The binder covers a surface of NAD(P)H dehydrogenase subunit J, from a Chloroflexota bacterium, where a set of strands lies beside helices and loops bearing aromatic and leucine side chains. It is a 69-residue minibinder that lays its second helix mainly over the target's strands and its own two strands over the neighbouring patch.

Target sequence: MATDRGQGGAGEVRQPQAERAAGHGGPQAPAQPLDAMGQATLALLQRSLGPYVVESGGSFDQPVVQVRPKDIVEVCRICKEREALDFNLLHCLSVVDYEEHLQVVYHLYSLRLKHKAVLKVDVPSDDPTVPTVTPIWRGADWYEREGHDLFGVVFEGHPNLAPLLLYEGFEGYPGRKSFPFHDYQEW

Starting binder: GIELSESDKEFIRQIKEALKKVKDDPDRYAYEKMRYQDKLKKQLGLGDDWGVFFNLLNDHFFVFILKEN

Backbone model:
């Protein structure tokens, strides 16, 4: 069931980061409402991140906060270092292709407080740049390299953004919907 | 390298099918990818010096199991 996912305008034009049609990747109507812990965590994130919050809500069982690329490191620092947040684990980092933009998705967890959160950052597909969060969580290292290999996201300041999954010299970004697999099919 | 049991291979097959079902729902895809990467790493008994990455790229499923050094 994959032919057409919502219809983006061409990427690099003026598809602003703004949440139009809302919910193509931002925090929108969740499949299930957040439980009490999720609601409390969301409220705490809204208060703690205040000026950095572009949009927030729930998705599945997780609170979600959208932030701007330029703010991600400070947001991550707050999430990890504030005692009431204490997000000491980057559980996963993923990149999602919405064609006109890519979205970097950070799954955070607190081993001590047992709460979880998702941070989302949108970057233009034709200039997909975001600061590295490896200074916050060493575990981001391989995830950021994966995102670079497959989608071309540039994690500025990453200590070694070298190929992880693809061979050196591989051309193109096979995680993107635009990748011409017919011309580069792996054997 | 890692030697995969038949139950490991079957689990990987199940992951592939689960991700294919949600490939057009980006939020669900990212969520399930995170969950299943964690589950597979635990089933394989891999420590923190290993990474498990899988991706569904144009309906082709790729699994990478990497060891640091």
């Amino acid at each position: 069931m994959a032919t057409d996912r919502g219809q983006g305008g061409a990427g690099e034009v003026r598809q602003p980061q703004a949440e139009r049609a809302a919910g193509h990747g931002g925090p929108q109507a969740p499949a299930q409402p957040l439980d009490a812990m999720g609601q409390a965590t969301l409220a705490l994130l809204q208060r703690s991140l205040g000026p950095y919050v572009v949009e927030s809500g729930g998705s599945f069982d997780q609170p979600v906060v959208q932030v701007r690329p330029k703010d991600i490191v400070e947001v991550c620092r707050i999430c990890k270092e504030r005692e009431a947040l204490d997000f000491n684990l980057l559980h996963c980092l993923s990149v999602v292709d919405y064609e006109e933009h890519l979205q970097v998705v950070y799954h955070l967890y607190s081993l001590r407080l047992k709460h979880k959160a998702v941070l989302k950052v949108d970057v233009p597909s034709d200039d997909p740049t975001v600061p590295t969060v490896t200074p916050i969580w060493r575990g981001a290292d391989w995830y950021e390299r994966e995102g670079h290999d497959l989608f071309g996201v540039v994690f500025e300041g990453h200590p070694n953004l070298a190929p992880l999954l693809l061979y050196e010299g591989f051309e193109g970004y096979p995680g993107r919907k635009s990748f011409p697999f017919h011309d580069y099919q792996e054997w | 390298g890692i030697e995969l049991s038949e139950s490991d291979k079957e689990f990987i097959r199940q992951i592939k099918e689960a991700l294919k079902k949600v490939k057009d729902d980006p939020d669900r895809y990212a969520y399930e990818k995170m969950r299943y990467q964690d589950k597979l790493k635990k089933q394989l008994g891999l420590g923190d010096d290993w990474g498990v990455f899988f991706n569904l790229l144009n309906d082709h499923f790729f699994v990478f199991i990497l060891k640091e050094n």

Every structure and binding outcome here is a computed prediction, with nothing measured in the laboratory. Each mutant carries one or more swaps in the binder and is compared with the reference, the best design so far.

## Mutant 1: K33R/R35K

Where does K33R/R35K land in predicted binding relative to the starting design?

Result: Above it, so this mutant becomes the reference.

In the binder's second helix, Lys33 forms a salt bridge with target Glu146. Arg33 keeps it and adds hydrogen bonds to target Ser94 and the Leu93 backbone, as arginine's broad, donor-rich tip allows. Binder Arg35 has no steady partner, while Lys35 grazes target Asp61. The binder also shifts, bringing its Leu57 against target Leu150. Arg33 looks useful, but the swaps come together, so neither can take the credit.

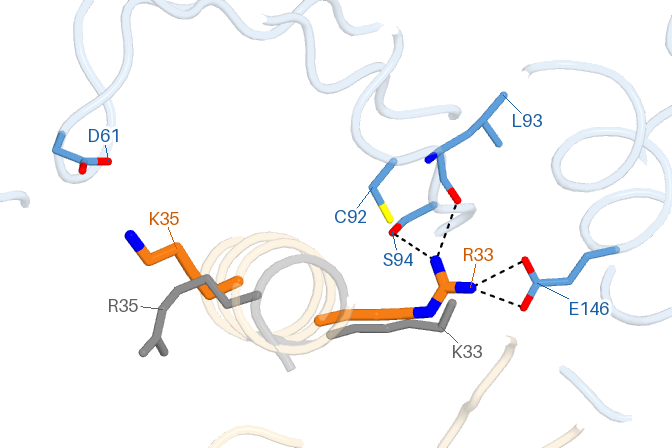
K33R/R35K, with old side chains in gray, new ones in orange, and target Asp61, Cys92, Leu93, Ser94 and Glu146 in blue. Throughout, dashed lines are the polar contacts of just the one model drawn; only those that persist from model to model count as bonds in the text.

## Mutant 2: F54Y

Does F54Y raise predicted binding?

Result: It doesn't; it lowers it sharply.

Phe54, in the binder's first strand, only brushes target Glu146, yet with tyrosine the binder can no longer be placed reliably. So slight a contact does not explain why an added hydroxyl costs so much.

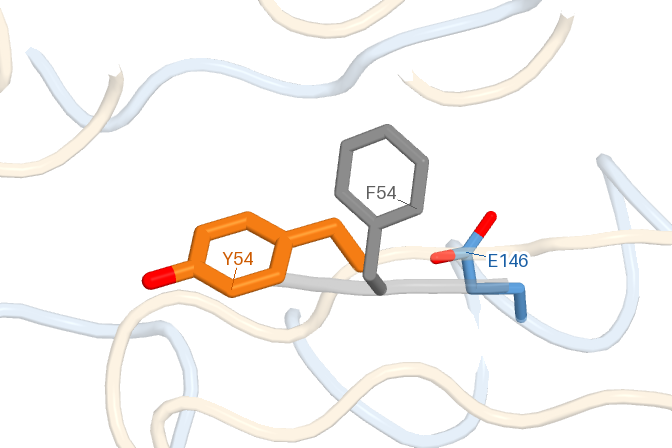
F54Y laid onto the earlier pose, beside target Glu146.

## Mutant 3: P26V

Relative to the reference, would P26V be expected to raise or lower binding?

Result: Lower it, most likely.

Pro26, early in the binder's second helix, rests on target Val96 and Tyr98. Valine meets the same residues, but the binder moves and its Leu57 leaves target Leu150. Proline's rigid ring may help set the angle of the helix.

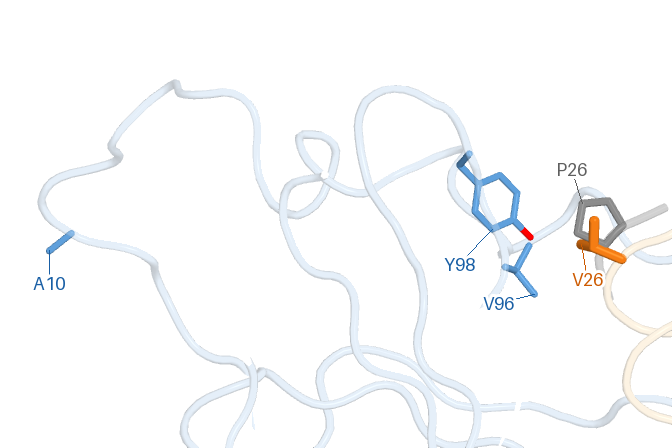
P26V with target Ala10, Val96 and Tyr98.

## Mutant 4: L4F/R33K

Does L4F/R33K make this a weaker binder in the prediction?

Result: Yes, weaker.

Binder position 4 lies in a loop with no lasting target contact as either residue. Lys33 retains the salt bridge to target Glu146 but gives up arginine's hydrogen bonds to Leu93 and Ser94, and binder Leu57 slips off target Leu150. Those losses could explain the drop, although an indirect effect of Phe4 is also possible.

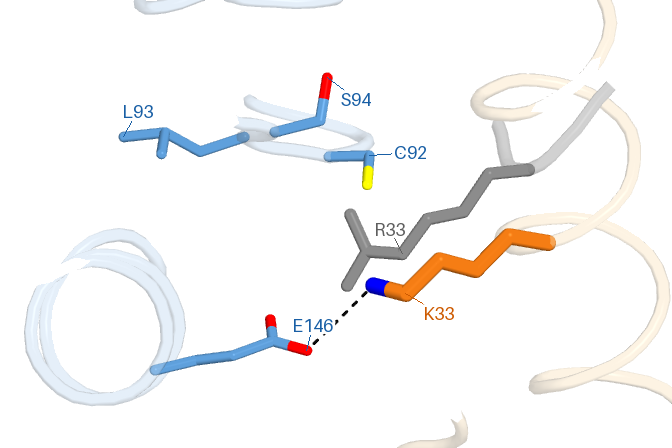
The R33K swap with target Cys92, Leu93, Ser94 and Glu146.

## Mutant 5: D38E

Does D38E tend to improve or spoil modelled binding?

Result: It tends to spoil it.

Either acid at this site in the binder's second helix lies against target His91. With glutamate, the binder shifts and its Leu57 loses target Phe181. The charge is unchanged, so the extra length is the likely cause.

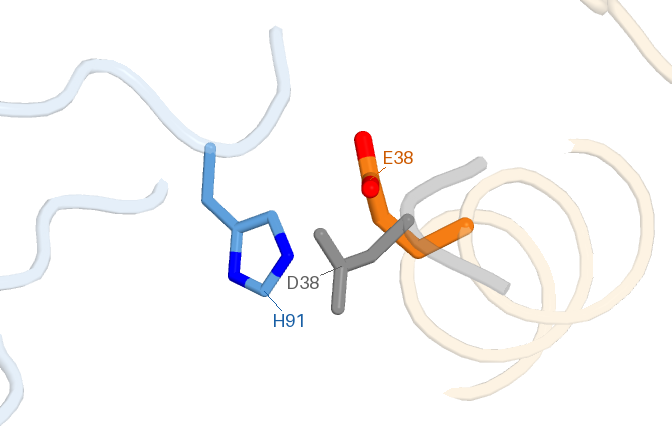
D38E beside target His91.

## Mutant 6: L57D

Where does the L57D mutant land relative to the reference?

Result: Far below it in predicted binding.

Leu57, in the binder's first strand, nestles among target Leu150, Pro174 and Phe181. With aspartate, no dependable arrangement of the complex emerges. A carboxylate is costly to strip of water, and these nonpolar neighbours probably offer nothing in return.

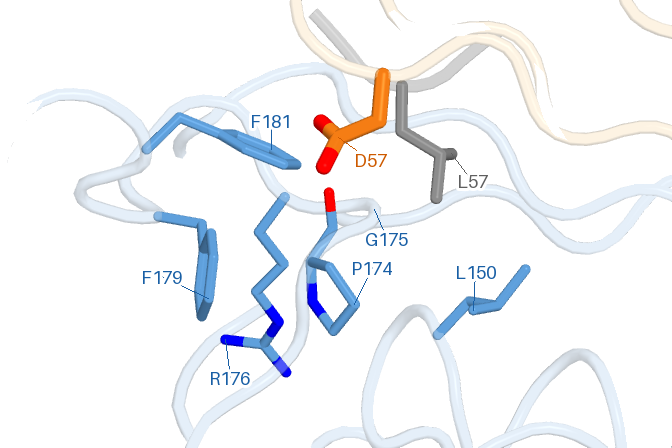
L57D laid onto the earlier pose, among target residues including Leu150, Pro174 and Phe181.

## Mutant 7: H60R

Does H60R raise computed binding?

Result: It doesn't; predicted binding is flat, and the swap is not kept.

His60, in the binder's second strand, leans on target Phe181. Arginine finds no steady partner and the binder shifts, apparently at little cost. This suggests that the histidine contact is dispensable.

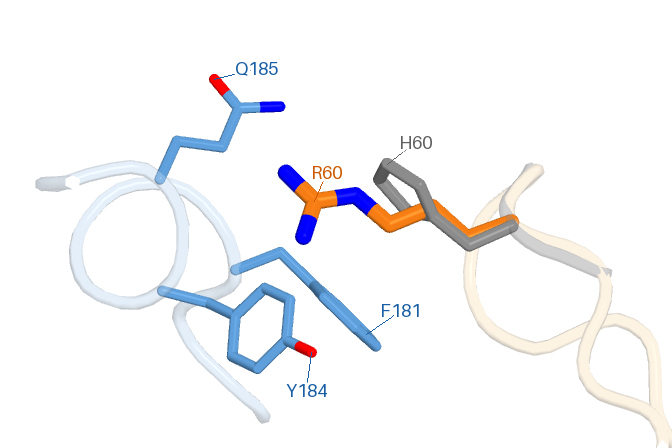
H60R with target Phe181, Tyr184 and Gln185.

## Mutant 8: N55K/H60M

Would N55K/H60M be expected to raise or lower binding?

Result: Lower it, most likely.

Asn55, in the binder's first strand, hydrogen-bonds to target Glu146 and touches Leu150. Lys55 merely skims target Leu165, and Met60 loses histidine's contact with target Phe181. The binder resettles: its helix gains contacts with target Ser59, Val105 and His91, but its Tyr31 leaves target Gln62 and its Phe53 leaves target Trp142 and Tyr143. Since position 60 tolerates arginine, the long, charged Lys55 is the likelier culprit, though it is not tested alone.

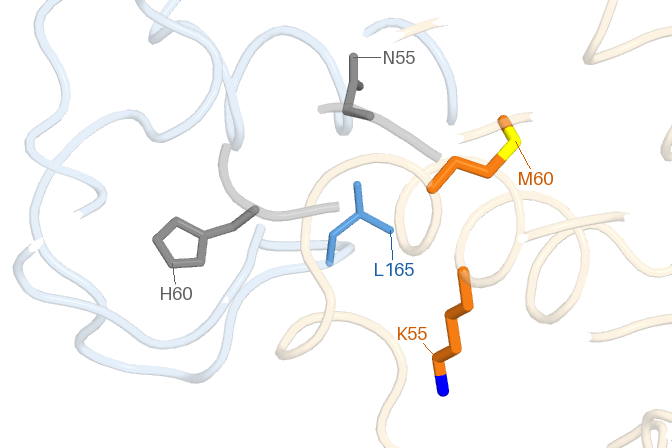
N55K/H60M near target Leu165, with the old binder laid onto the new pose.

## Mutant 9: D25E/L57Q

Is D25E/L57Q predicted to make this a weaker binder?

Result: Yes, much weaker.

Binder Asp25 sits in a loop without a stable target contact, whereas Leu57 meets target Leu150, Pro174 and Phe181. The mutant's placement becomes uncertain. Glu25 cannot be cleared, but the resemblance to L57D suggests that this patch disfavors polar side chains even when they are uncharged.

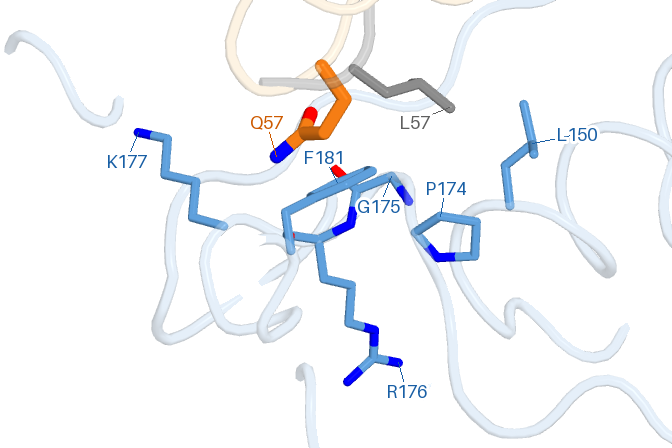
L57Q laid onto the earlier pose, with target residues including Leu150, Pro174 and Phe181.

## Mutant 10: N55Y

Does N55Y tend to improve or spoil predicted binding?

Result: It tends to spoil it badly.

Where binder Asn55 fits against target Glu146 and Leu150, tyrosine leaves the complex without a trustworthy structure. Its large ring may need more room than this site offers.

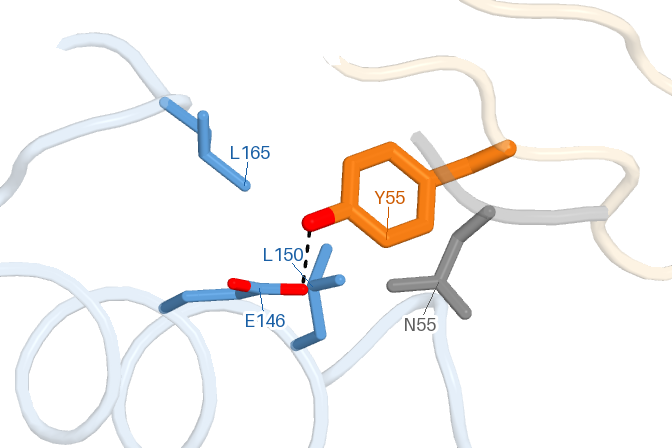
N55Y with target Glu146, Leu150 and Leu165.

## Mutant 11: A30V

Where does A30V land in modelled binding relative to the reference?

Result: Above it, and the swap is carried forward.

Ala30, in the binder's second helix, scarcely reaches target Ser94, Val96 and His107. Valine settles against Ser94 as the binder adjusts. Its extra methyl groups plausibly fill a gap over the target's strands.

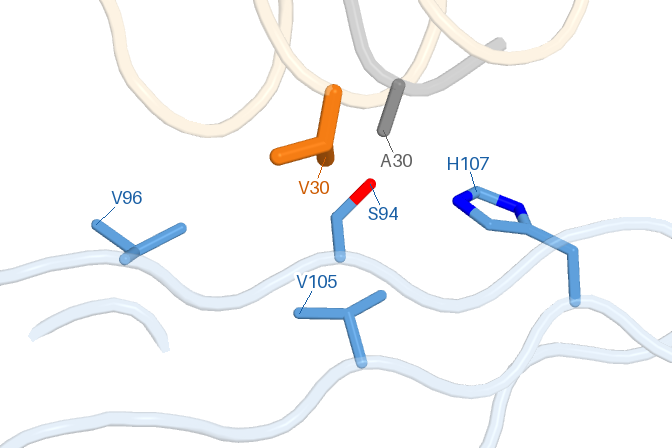
A30V with target Ser94, Val96, Val105 and His107.

## Mutant 12: N55V

Does N55V raise predicted binding?

Result: It does, making this mutant the new reference.

Binder Val55 gives up asparagine's hydrogen bond to target Glu146 and stays against Leu150. The binder shifts, and its Asp27, Leu57 and His60 lose touch with target Phe60, Leu150 and Phe181, respectively. Contacts alone therefore do not explain the gain. Valine favors strand conformations and is easier to bury than an amide, and either property may help.

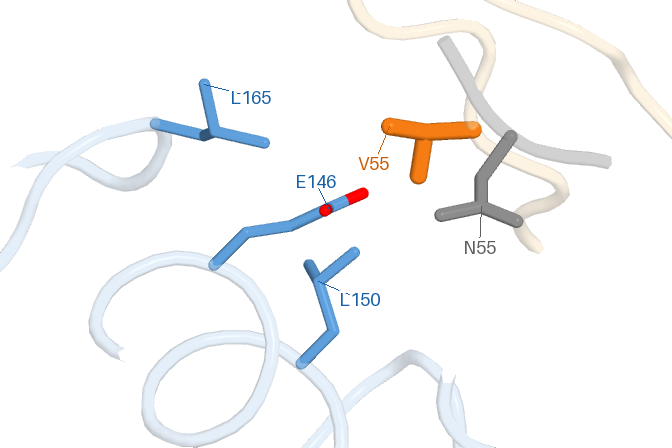
N55V with target Glu146, Leu150 and Leu165.

## Mutant 13: M34W

Relative to the reference, would M34W be expected to raise or lower binding?

Result: Lower it, most likely.

Met34, in the binder's second helix, fits against target His91, Cys92 and His107. Tryptophan keeps His91 and Cys92 but loses His107, and the binder moves. A flexible methionine probably follows this surface better than a broad, rigid ring system.

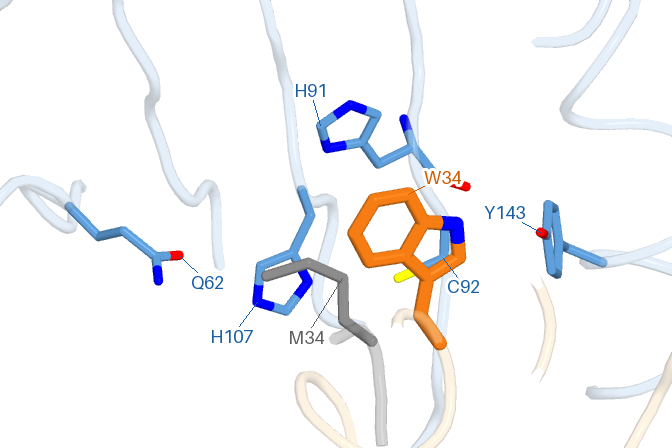
M34W with target Gln62, His91, Cys92, His107 and Tyr143.

## Mutant 14: V55H

Does V55H make this a weaker binder as modelled?

Result: Yes, weaker.

Binder His55 keeps valine's contact with target Leu150 and restores a hydrogen bond to Glu146, while binder Asp38 meets target His91. Added contacts need not help: fitting a larger, polar ring here may cost more than the hydrogen bond repays.

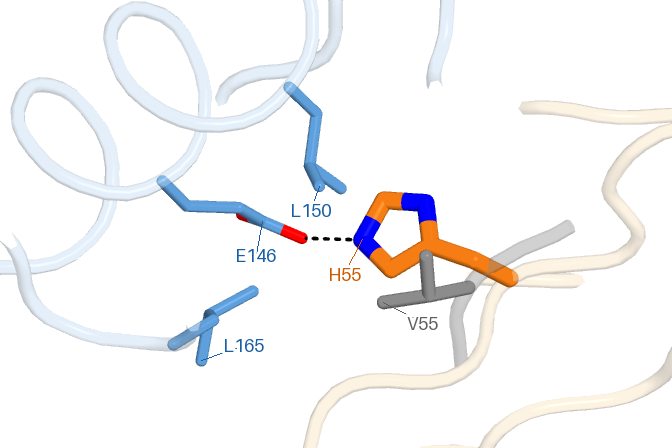
V55H with target Glu146, Leu150 and Leu165.

## Mutant 15: R33K

Does R33K alone tend to improve or spoil predicted binding?

Result: It seems to do neither, and Arg33 stays.

Lysine keeps the hydrogen bond to target Ser94 but loses the Leu93 backbone bond and the Glu146 salt bridge. Meanwhile, binder Asp27 regains target Phe60. Arginine's fuller network appears unnecessary in this reference, a reason for caution in attributing the outcomes of mutants 1 and 4 to position 33 alone.

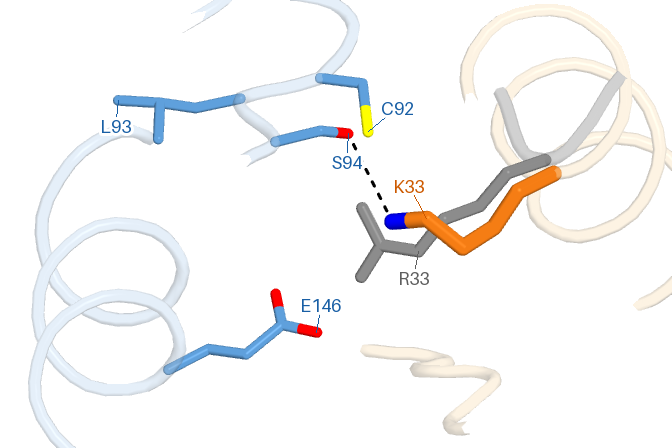
R33K with target Cys92, Leu93, Ser94 and Glu146.

## Mutant 16: Q37L

Where does Q37L land in computed binding relative to the reference?

Result: Below it.

Gln37, in the binder's second helix, lightly brushes target Cys92 and Tyr143. Leucine makes fuller contact with Cys92, and binder Asp27 and Asp38 pick up target Phe60 and His91. These gains do not account for the decline; the site may simply suit a polar side chain.

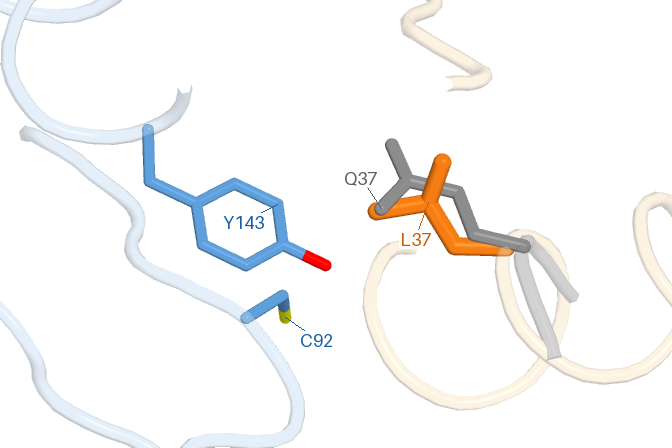
Q37L with target Cys92 and Tyr143.

## Mutant 17: K67E

Does K67E raise predicted binding?

Result: It doesn't; the prediction is about level, and Lys67 stays.

In the binder's second strand, lysine and glutamate alike only graze target Trp142, although the binder shifts. Tolerance of a reversed charge suggests that this side chain contributes little to the interface.

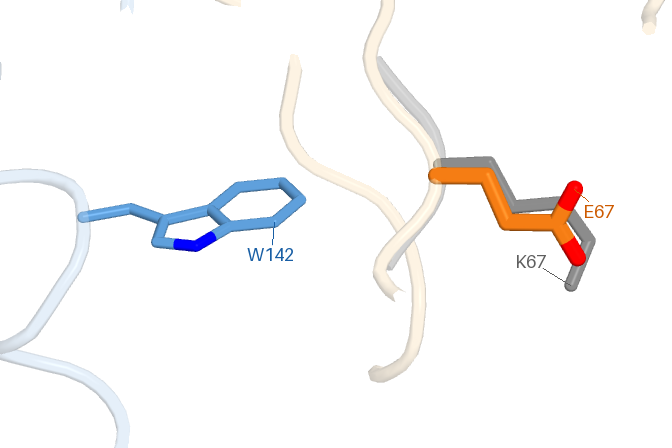
K67E beside target Trp142.

## Mutant 18: L56F

Would L56F be expected to raise or lower binding?

Result: Neither; predicted binding is about the same, and Leu56 stays.

Leu56, in the binder's first strand, just reaches target Gly175. Phenylalanine holds no steady contact, though binder Asp27 returns to target Phe60. Strand side chains alternate faces, so position 56 probably points away from the surface that positions 55 and 57 engage.

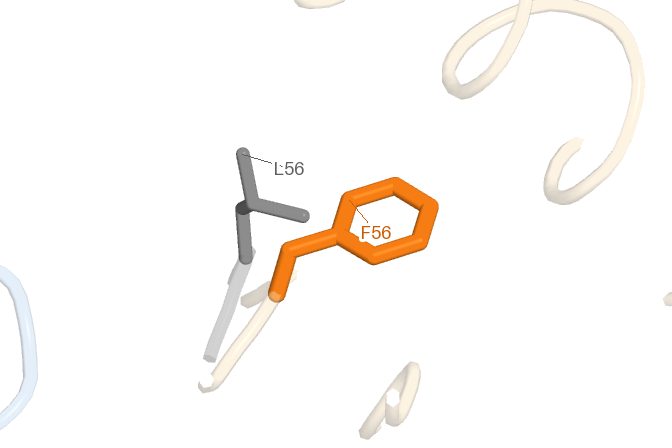
L56F, with no target residue close enough to be drawn.

## What this target wants

The best design is mutant 12, which carries A30V/K33R/R35K/N55V. It has a confidently modelled interface and is predicted to bind far better than the start.

Final binder: GIELSESDKEFIRQIKEALKKVKDDPDRYVYERMKYQDKLKKQLGLGDDWGVFFVLLNDHFFVFILKEN

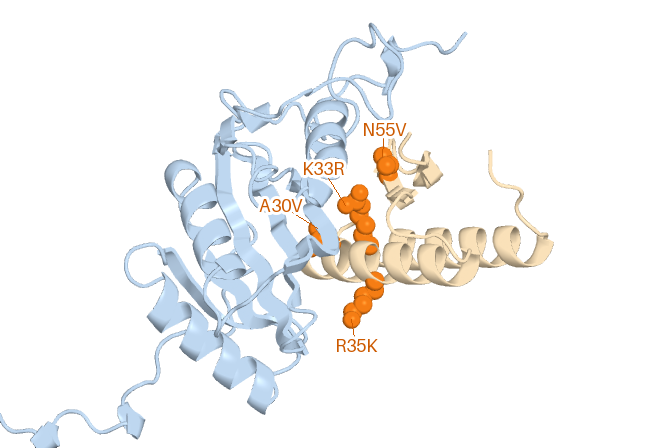
The final complex, with the target in pale blue, the binder in pale orange and side chains that differ from the start as orange spheres.

Along the binder's helix, the predictions favor a close fit without excess bulk: Pro26 on target Val96 and Tyr98, Val30 on target Ser94 and His107, and flexible Met34 among target His91, Cys92 and His107. Position 33 suits a long, positive hydrogen-bond donor near target Ser94 and Glu146, with lysine doing about as well as arginine in the final design.

Along the binder's strands, they favor nonpolar side chains of matching size: compact Val55 against target Leu150, and Leu57 against target Pro174 and Phe181. Binder positions 56, 60 and 67 each tolerate a single swap.

Other contacts are part of the interface but go untested. Binder Tyr31 lies over target Phe60, Asp61 and Gln62, while binder Phe53, Phe64 and Leu66 cover the patch formed by target Trp142, Tyr143, Leu164 and Leu165. Binder Asp27 and Glu68 form salt bridges with target Lys120 and Arg138. Binder Lys35 ends up near the like-charged target Lys116, so its own value is uncertain.

The predictions most strongly disfavor a polar or acidic side chain at binder position 57 and tyrosine at 54 or 55. They also weigh against valine at 26, tryptophan at 34, leucine at 37, glutamate at 38 and histidine at 55, even where the swap adds contacts.